Q: How does a nanobody grip a mostly helical site where leucines, prolines and a tryptophan lie among positively charged arginines? The target is a 3-hydroxyacyl-CoA dehydrogenase from Microbacteriaceae.

Target: MPDPRPLVTNLARCVIEILAGARDIEQIARWVSDEVYRHLLKRCVLATRARSARSASAPRPTFSVGAVRLTEPDAGVVEAVVVMHGRARSRAVAIRLEAMGARWRATAIHVL

Starting nanobody: QVQLVESGGGLVQAGGSLRLSCAASGRTDEILAVGWFRQAPGKEREFVAAINFLDDSTYYADSVKGRFTISRDNAKNTVYLQMNSLKPEDTAVYYCAAINDLKFDSLSESSYAYWGQGTQVTVSS

A model of the two together, with the target as the first chain:
């Protein structure tokens, strides 16, 4: 199995950008399960409605990757937490990966 | 950021072999793919080979298929290009490059965010 660290780091960045309206969810669709895709899409719709209610534009988030913790609770399963440091606050992204053939696929993603 | 350093270039006779190395340092945990490009004098830089870190798939230009092999050593943050059956037309500066965004095409030069300084490969008749 490939090293999961590049995928979890990049997924965390992408998810924050998607929820901020700055990235198209289709750019990560092949790396997530259908359940995760639908969950993120629902979150994206809710976030869009909240920004529209405030008459806010969709700002591009600025952040850097902080701590990355990975565990392998079972063969073919990775659980990760990626800390993202923004200018105003830090966000944690929890990601579960499962092996799907020759590659990883995210089966759970939660922004904490 | 990511820094890439090529090594292993040199002068070799036609039919010979060389092994290029691309050593990565810095934020290597964000690298999704590494590719090799080459540029001969007076020509545009062209794709040679790439390895996708997410599924270990490999890609080769038609001109090098069967002769060149790309591989990696994850423990050393190093990608290799084994070049066999070298021809004078393989003479070029070889660059390694890295991708750090999930929206990418491993064959497209524009997808690569980080570039090495290059290493010269000269194949004599």
């Amino acid at each position: 199995m490939p090293d999961p660290r590049p995928l979890v780091t990049n997924l965390a960045r992408c998810v924050i950008e998607i929820l901020a309206g700055a990235r198209d969810i289709e750019q990560i669709a092949r790396w997530v399960s259908d359940e995760v895709y639908r969950h993120l899409l629902k979150r994206c719709v809710l976030a869009t409605r909240a920004r529209s209610a405030r008459s806010a534009s969709a700002p591009r988030p600025t952040f850097s990757v902080g701590a990355v913790r990975l565990t392998e609770p079972d063969a073919g399963v990775v659980e990760a937490v990626v800390v993202m440091h923004g200018r105003a606050r830090s966000r944690a992204v929890a990601i579960r990966l499962e092996a799907m053939g020759a590659r990883w696929r995210a089966t759970a993603i939660h922004v904490l | 950021q990511v820094q890439l350093v090529e090594s292993g270039g040199g002068l070799v006779q036609a039919g010979g072999s060389l092994r290029l190395s691309c050593a990565a340092s810095g934020r290597t945990d964000e690298i999704l793919a590494v590719g090799w490009f080459r540029q001969a004098p007076g020509k545009e830089r062209e794709f040679v080979a790439a390895i996708n870190f997410l599924d270990d798939s490999t890609y080769y230009a038609d001109s090098v298929k069967g002769r060149f092999t790309i591989s990696r050593d994850n423990a050393k943050n190093t990608v290799y290009l084994q070049m066999n059956s070298l021809k004078p037309e393989d003479t070029a500066v070889y660059y390694c490059a890295a991708i750090n965004d999930l929206k990418f095409d491993s064959l497209s030069e524009s997808s690569y965010a980080y570039w090495g300084q290059g290493t010269q490969v000269t194949v004599s008749s």

A: It has to cover nonpolar surface while leaving those charges either water or a partner. All structures and binding effects here are computational predictions, with no experimental measurements behind them. Numbering runs sequentially along each chain, not by an antibody scheme.

All three binding loops take part at the start. In CDR1, R27 hydrogen-bonds to the backbone of target V65, while D29, E30 and L32 line a target helix. L54 in CDR2 and L102 in CDR3 both meet target W31, and binder D101 and K103 reach target R23 and Q27, respectively.

Q: With that as the current lead, what do L32F in CDR1 and N100I in CDR3 do?

A: The variant is predicted to bind more weakly. Binder L32 rests against target P6 and N10, and N100 grazes target N10 and R13. The variant has no reliable pose, so crowding by the larger phenylalanine is only a possibility.

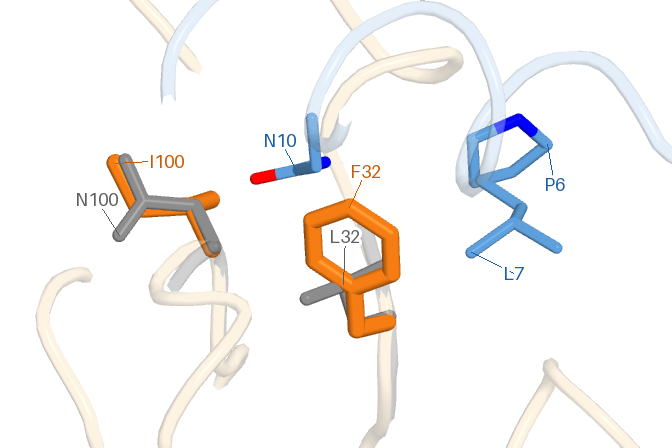
L32F and N100I overlaid on the earlier pose near target P6, L7 and N10, with old side chains gray, new ones orange and target residues blue. These views use one predicted model apiece and draw its polar contacts as dashes; the discussion ignores those that don't recur across predictions.

Q: What about D56E in CDR2 with K103A in CDR3?

A: That scores below the current lead. Binder D56 has no stable contact, while K103 leans on target Q27. Alanine may be too short to replace that packing, but the variant's placement is uncertain and either swap could be responsible.

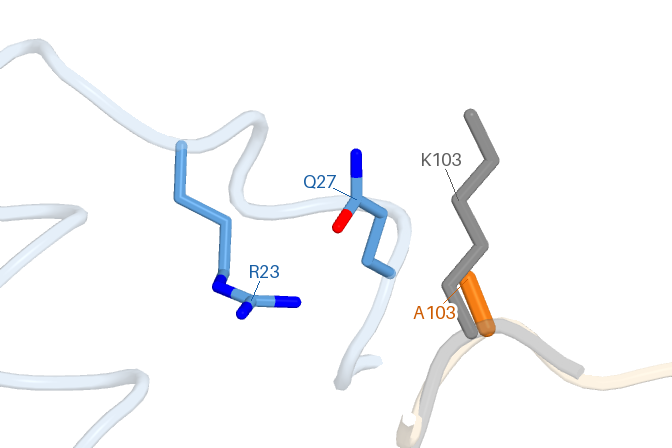
K103A superimposed on the earlier pose, beside target R23 and Q27.

Q: And E30Y with L54F?

A: A large predicted loss. Binder E30 lies against target T9, makes a backbone hydrogen bond with N10 and forms a salt bridge with R13. Binder L54 covers target L7 and W31. The swaps remove a charge and add two rings that may fit poorly, though no dependable pose shows this.

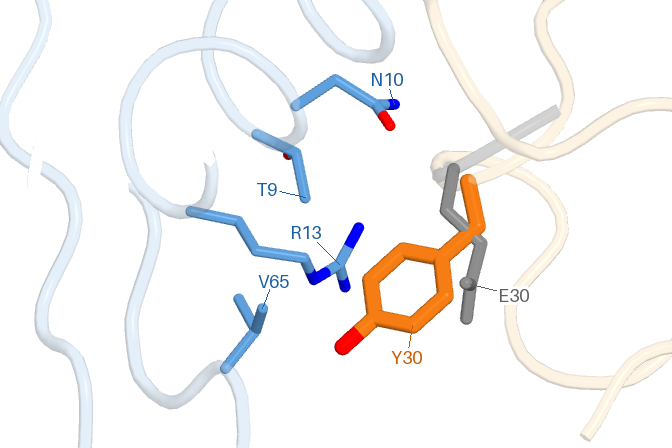
E30Y laid over the earlier pose, with target T9, N10, R13 and V65.

Q: How does L102I fare alone?

A: It is predicted to be harmless but no better, so the current lead stays. Leucine contacts target N10, L11, C14 and W31, whereas isoleucine contacts C14, I28 and W31. Binder L54 also picks up target P6. This largely nonpolar patch seems to accept either branching pattern at the same size.

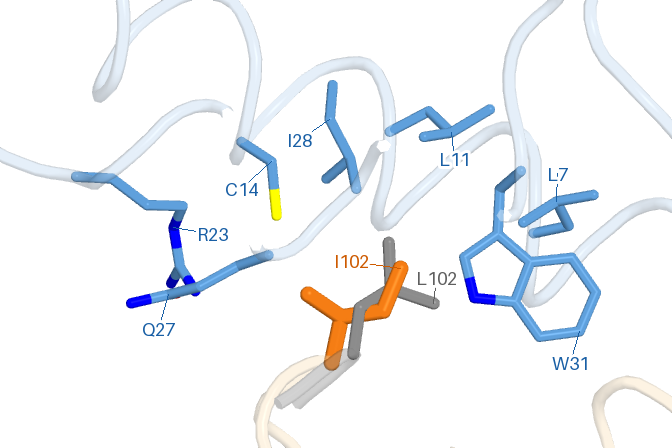
L102I among target L7, L11, C14, R23, Q27, I28 and W31.

Q: What happens with D56N and D101S?

A: The variant is predicted to bind much more weakly, and it cannot be placed with confidence. Both swaps remove a negative charge, but only binder D101 has a salt bridge, to target R23. Losing that pairing is the likelier cause.

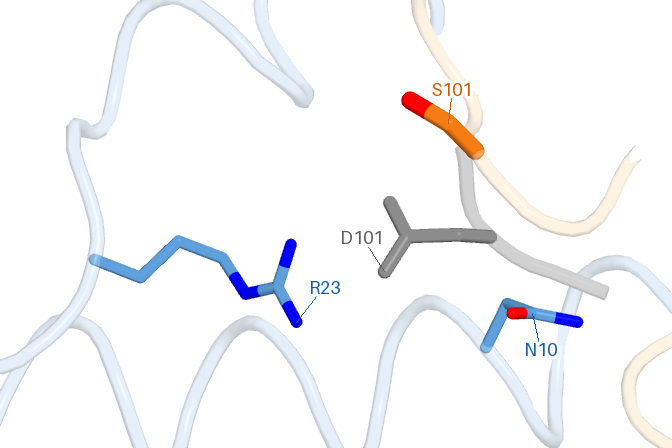
D101S with target N10 and R23.

Q: What does L32V do?

A: It brings a large predicted gain and becomes the current lead. Valine only brushes target P6 and N10, where leucine presses against them, and binder L54 now settles onto P6. A shorter side chain may let the neighboring loop sit closer, which would also fit the loss in the variant carrying L32F.

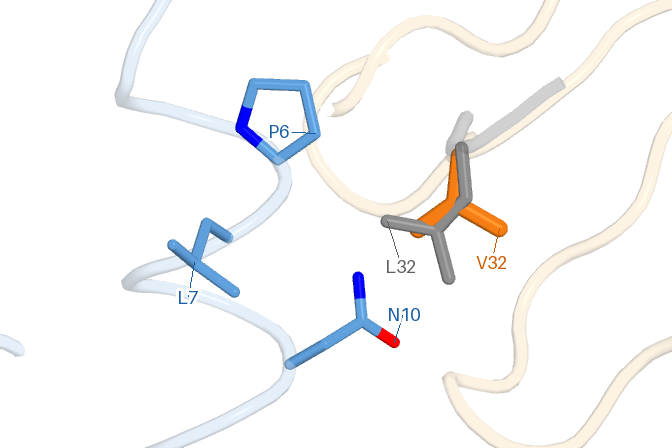
L32V beside target P6, L7 and N10.

Q: Suppose D29T and K103E are added.

A: The pair scores far below the current lead, with no trustworthy pose. Binder D29 now only skims target R5, P6, T9, V65 and V68, while K103 still meets target Q27. These contacts do not explain so large a drop.

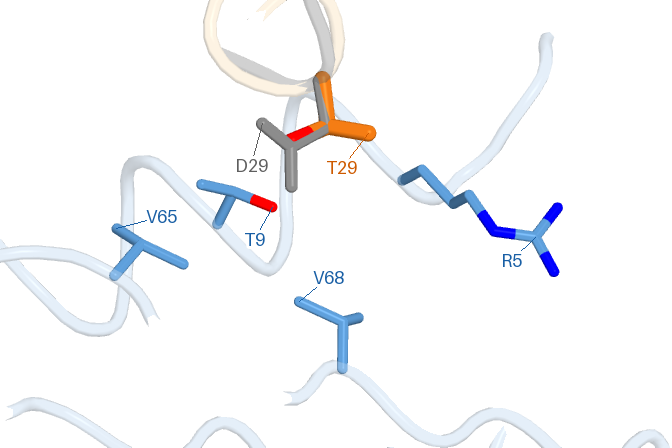
D29T overlaid on the earlier pose near target R5, T9, V65 and V68.

Q: How about E30I with D56W?

A: This variant is predicted to bind more tightly, and both swaps join V32 in the current lead. Binder I30 keeps the backbone hydrogen bond to target N10 but gives up the salt bridge to R13. W56 lies against target P2, which aspartate hardly reaches, and binder D55 gains a salt bridge to target R30. Aromatic rings pack well on proline, so the new contacts plausibly outweigh the lost one, though neither swap is isolated.

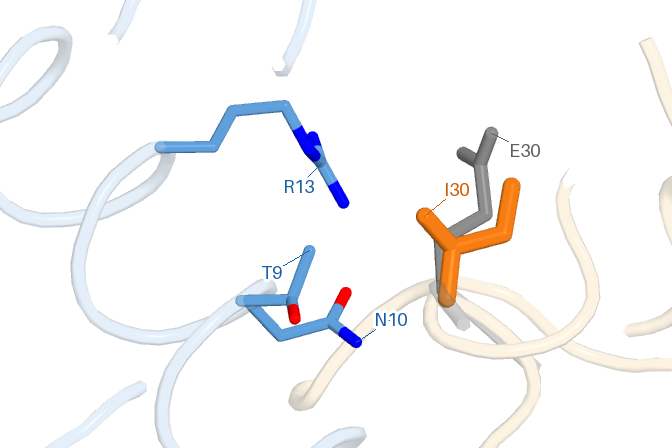
E30I with target T9, N10 and R13.

Q: And D55E in CDR2 with K103F?

A: A predicted gain, so both carry forward into the current lead. Binder E55 keeps the salt bridge to target R30 and, being one carbon longer, also reaches target W31. F103 rests on target Q27 as lysine does, but offers a flat, uncharged face. Either change could supply the benefit.

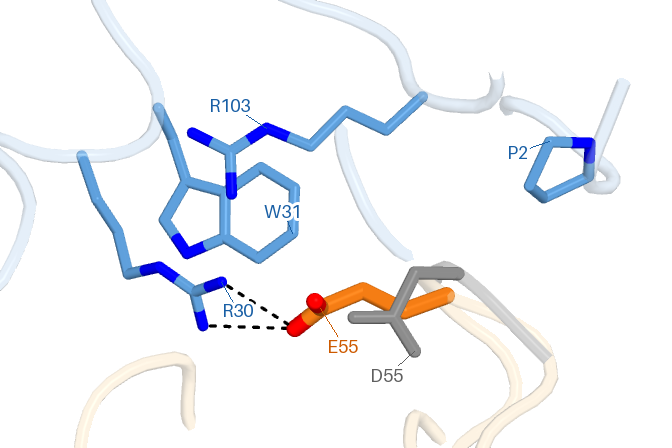
D55E among target P2, R30, W31 and R103.

Q: What comes of E55W with W56I?

A: Together they are predicted to be very harmful. Binder E55 holds target R30 and W31, and W56 covers target M1 and P2. No convincing pose emerges, but tryptophan cannot replace a salt bridge, and isoleucine offers less surface than the ring it displaces.

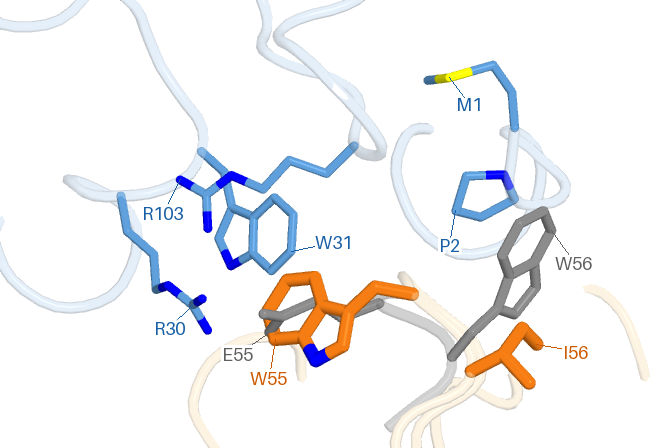
E55W and W56I superimposed on the earlier pose, with target M1, P2, R30, W31 and R103.

Q: What about E55Y with F103L?

A: That scores far below the current lead. Binder Y55 touches target W31 and R103 but lacks the salt bridge to R30, while binder L103 still meets target Q27. Extra packing apparently fails to replace the charge pair, although losing the phenylalanine ring may also count.

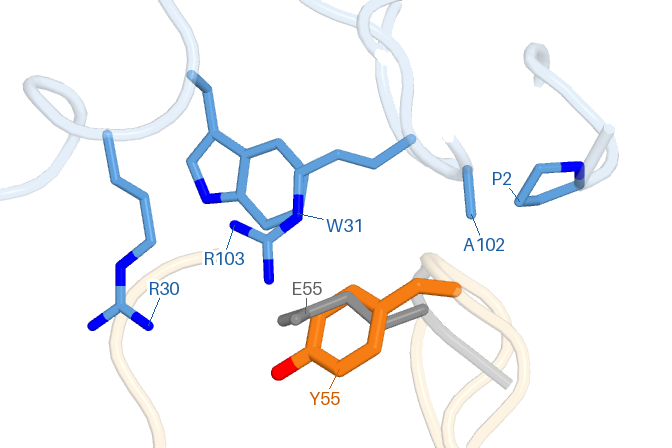
E55Y near target P2, R30, W31, A102 and R103.

Q: In CDR1, what do I30N and I31Y do?

A: They give a predicted loss. Binder N30 retains the backbone hydrogen bond to target N10, and Y31, like isoleucine, only grazes target P6. Binder L54, however, loses its packing against P6, which suggests a shift in how the neighboring loop sits.

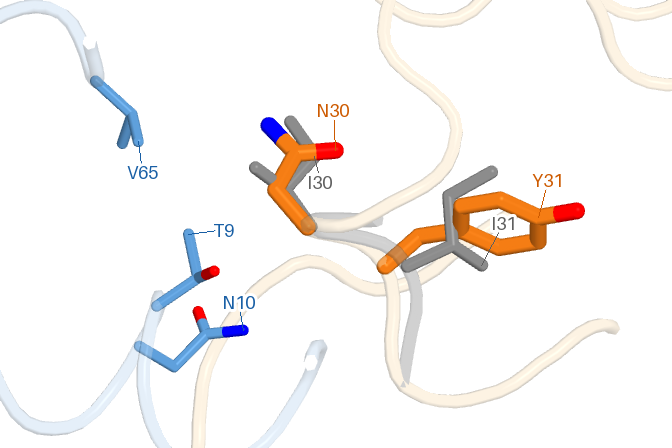
I30N and I31Y with target T9, N10 and V65.

Q: How do W56R and F103D fare?

A: The variant is predicted to bind far more weakly. Binder R56 still meets target M1 and P2, D103 still meets target Q27, and L102 even adds a backbone hydrogen bond to target W31. The contacts alone do not explain the loss. One possible cost is stripping water from two new charges that form no salt bridges with the target.

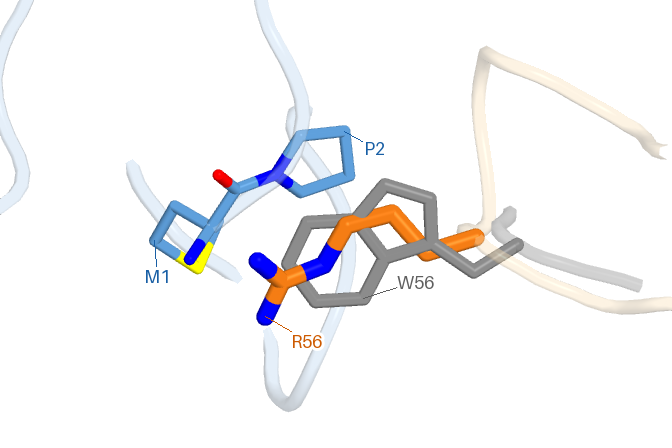
W56R beside target M1 and P2.

Q: And W56L with L102G?

A: A large predicted loss. Binder L102 nestles among target L7, N10, L11, C14 and W31, whereas glycine makes only a backbone hydrogen bond to N10. L56 keeps target P2 but loses M1. Binder F103 picks up target N10, C14 and I28, apparently occupying some of the vacated space without making up the deficit.

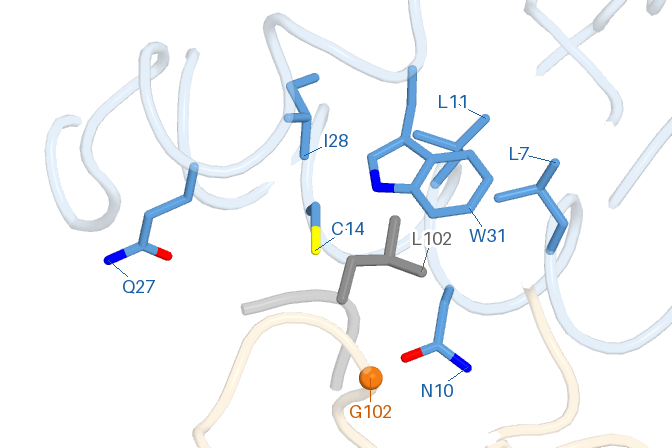
L102G among target L7, N10, L11, C14, Q27, I28 and W31.

Q: What is the result of L102M with F103Y?

A: It scores below the current lead. Binder M102 keeps all of leucine's partners and adds target I28, and Y103 stays on target Q27. Touching more residues need not mean fitting better. Methionine's flexibility or tyrosine's hydroxyl could carry a cost, but the contacts do not settle it.

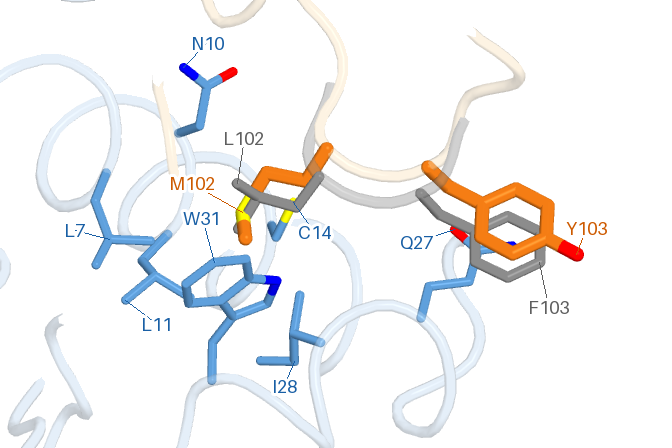
L102M and F103Y with target L7, N10, L11, C14, Q27, I28 and W31.

Q: What about W56E with N100W?

A: The pair is predicted to be very harmful, and its pose is unresolved. In the current lead, W56 covers target M1 and P2, and N100 makes a backbone hydrogen bond to target R13. Glutamate may suit that nonpolar surface poorly, and a bulky tryptophan could displace CDR3.

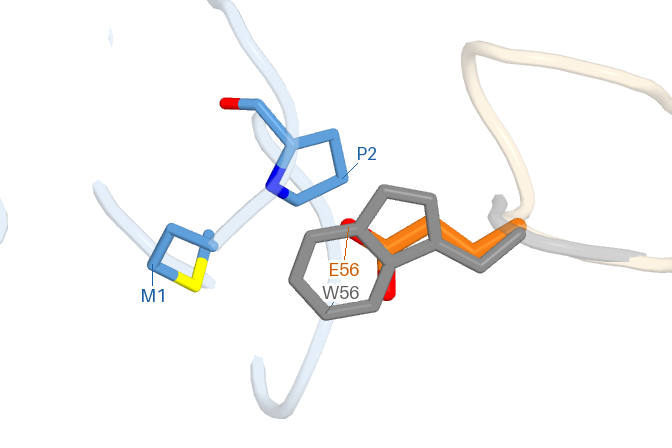
W56E laid over the earlier pose near target M1 and P2.

Q: How do E55N and F103S compare with the current lead?

A: They score far below it. Binder N55 loses the hold on target R30 and W31 and merely skims target P2, A102 and R103. Binder S103 remains on target Q27, while L102 gains a backbone hydrogen bond to target R30 but leaves C14. The missing salt bridge and the altered CDR3 packing may both contribute.

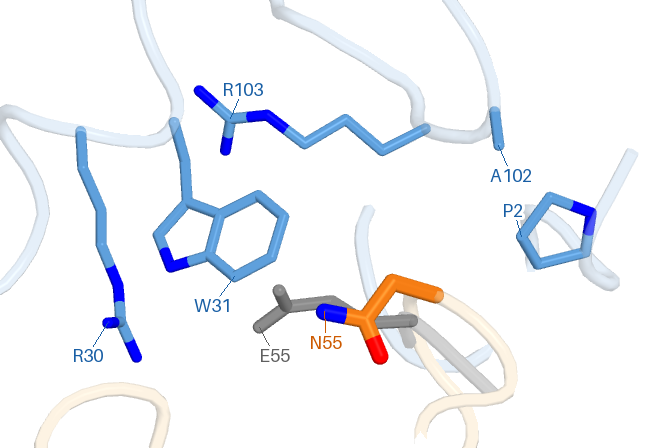
E55N near target P2, R30, W31, A102 and R103.

Q: And D101T with F103D?

A: That variant is predicted to bind much more weakly. Binder T101 loses the salt bridge to target R23 and only brushes N10. D103 stays against target Q27, so its charge does not restore the pairing. Binder L54 also loses target P6, and L102 loses target C14, suggesting that the disturbance spreads.

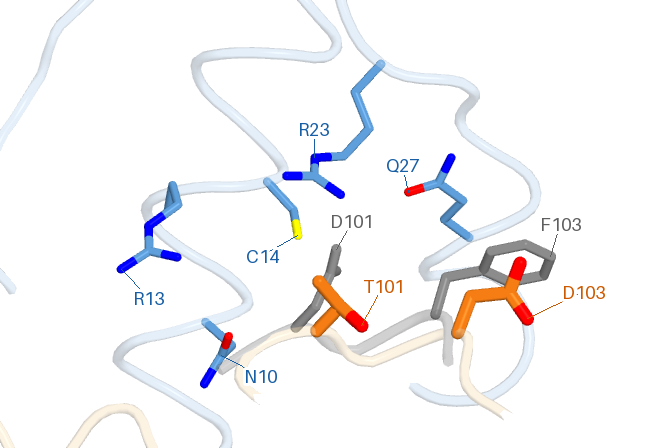
D101T and F103D with target N10, R13, C14, R23 and Q27.

Q: What do L102Y and F103V do?

A: They produce a large predicted loss, with no reliable placement. Tyrosine may be too large or polar for leucine's spot among target L7, N10, L11, C14 and W31. Valine also offers target Q27 less surface than phenylalanine does.

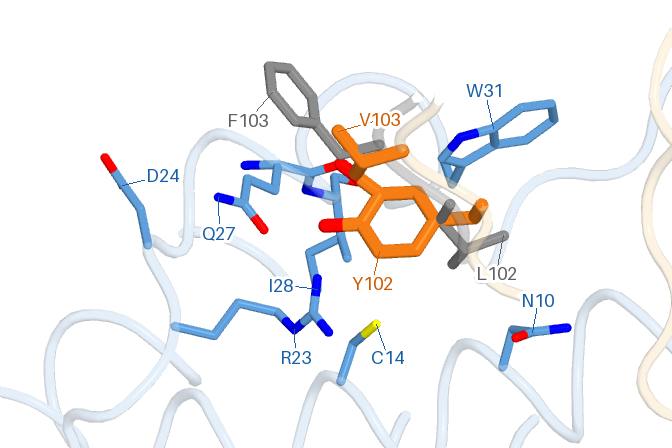
L102Y and F103V overlaid on the earlier pose, with target N10, C14, R23, D24, Q27, I28 and W31.

Q: Which design comes out best overall?

A: The one carrying E30I, L32V, D55E, D56W and K103F. It is predicted to bind far more tightly than the start, and its interface is modelled with confidence.

Final nanobody: QVQLVESGGGLVQAGGSLRLSCAASGRTDIIVAVGWFRQAPGKEREFVAAINFLEWSTYYADSVKGRFTISRDNAKNTVYLQMNSLKPEDTAVYYCAAINDLFFDSLSESSYAYWGQGTQVTVSS

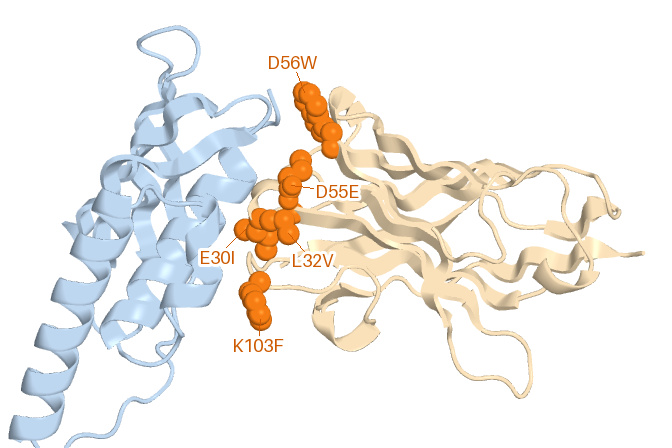
The whole final complex, with the target pale blue, the binder pale orange and side chains that differ from the start as orange spheres.

Q: So what does this target want from a binder?

A: The predictions favor a nonpolar center flanked by paired charges. Binder position 102 suits a medium, branched side chain, leucine or isoleucine, against target C14 and W31, while L54 covers target P6, L7 and W31. Acids at binder 55 and 101 pair with target R30 and R23. Binder R27, I30 and N100 add hydrogen bonds involving backbone atoms, and D29 rests on target R5.

They also favor the smaller valine at binder 32, the only gain traced to a single swap. Tryptophan at 56 over target M1 and P2, and phenylalanine at 103 against target Q27, look favorable too, though that evidence comes from paired swaps. With the same caution, the predictions argue against removing the acids at binder 55 and 101, replacing the rings at 56 and 103 with charged or smaller groups, putting glycine or tyrosine at 102, and adding bulk at 32 or 100.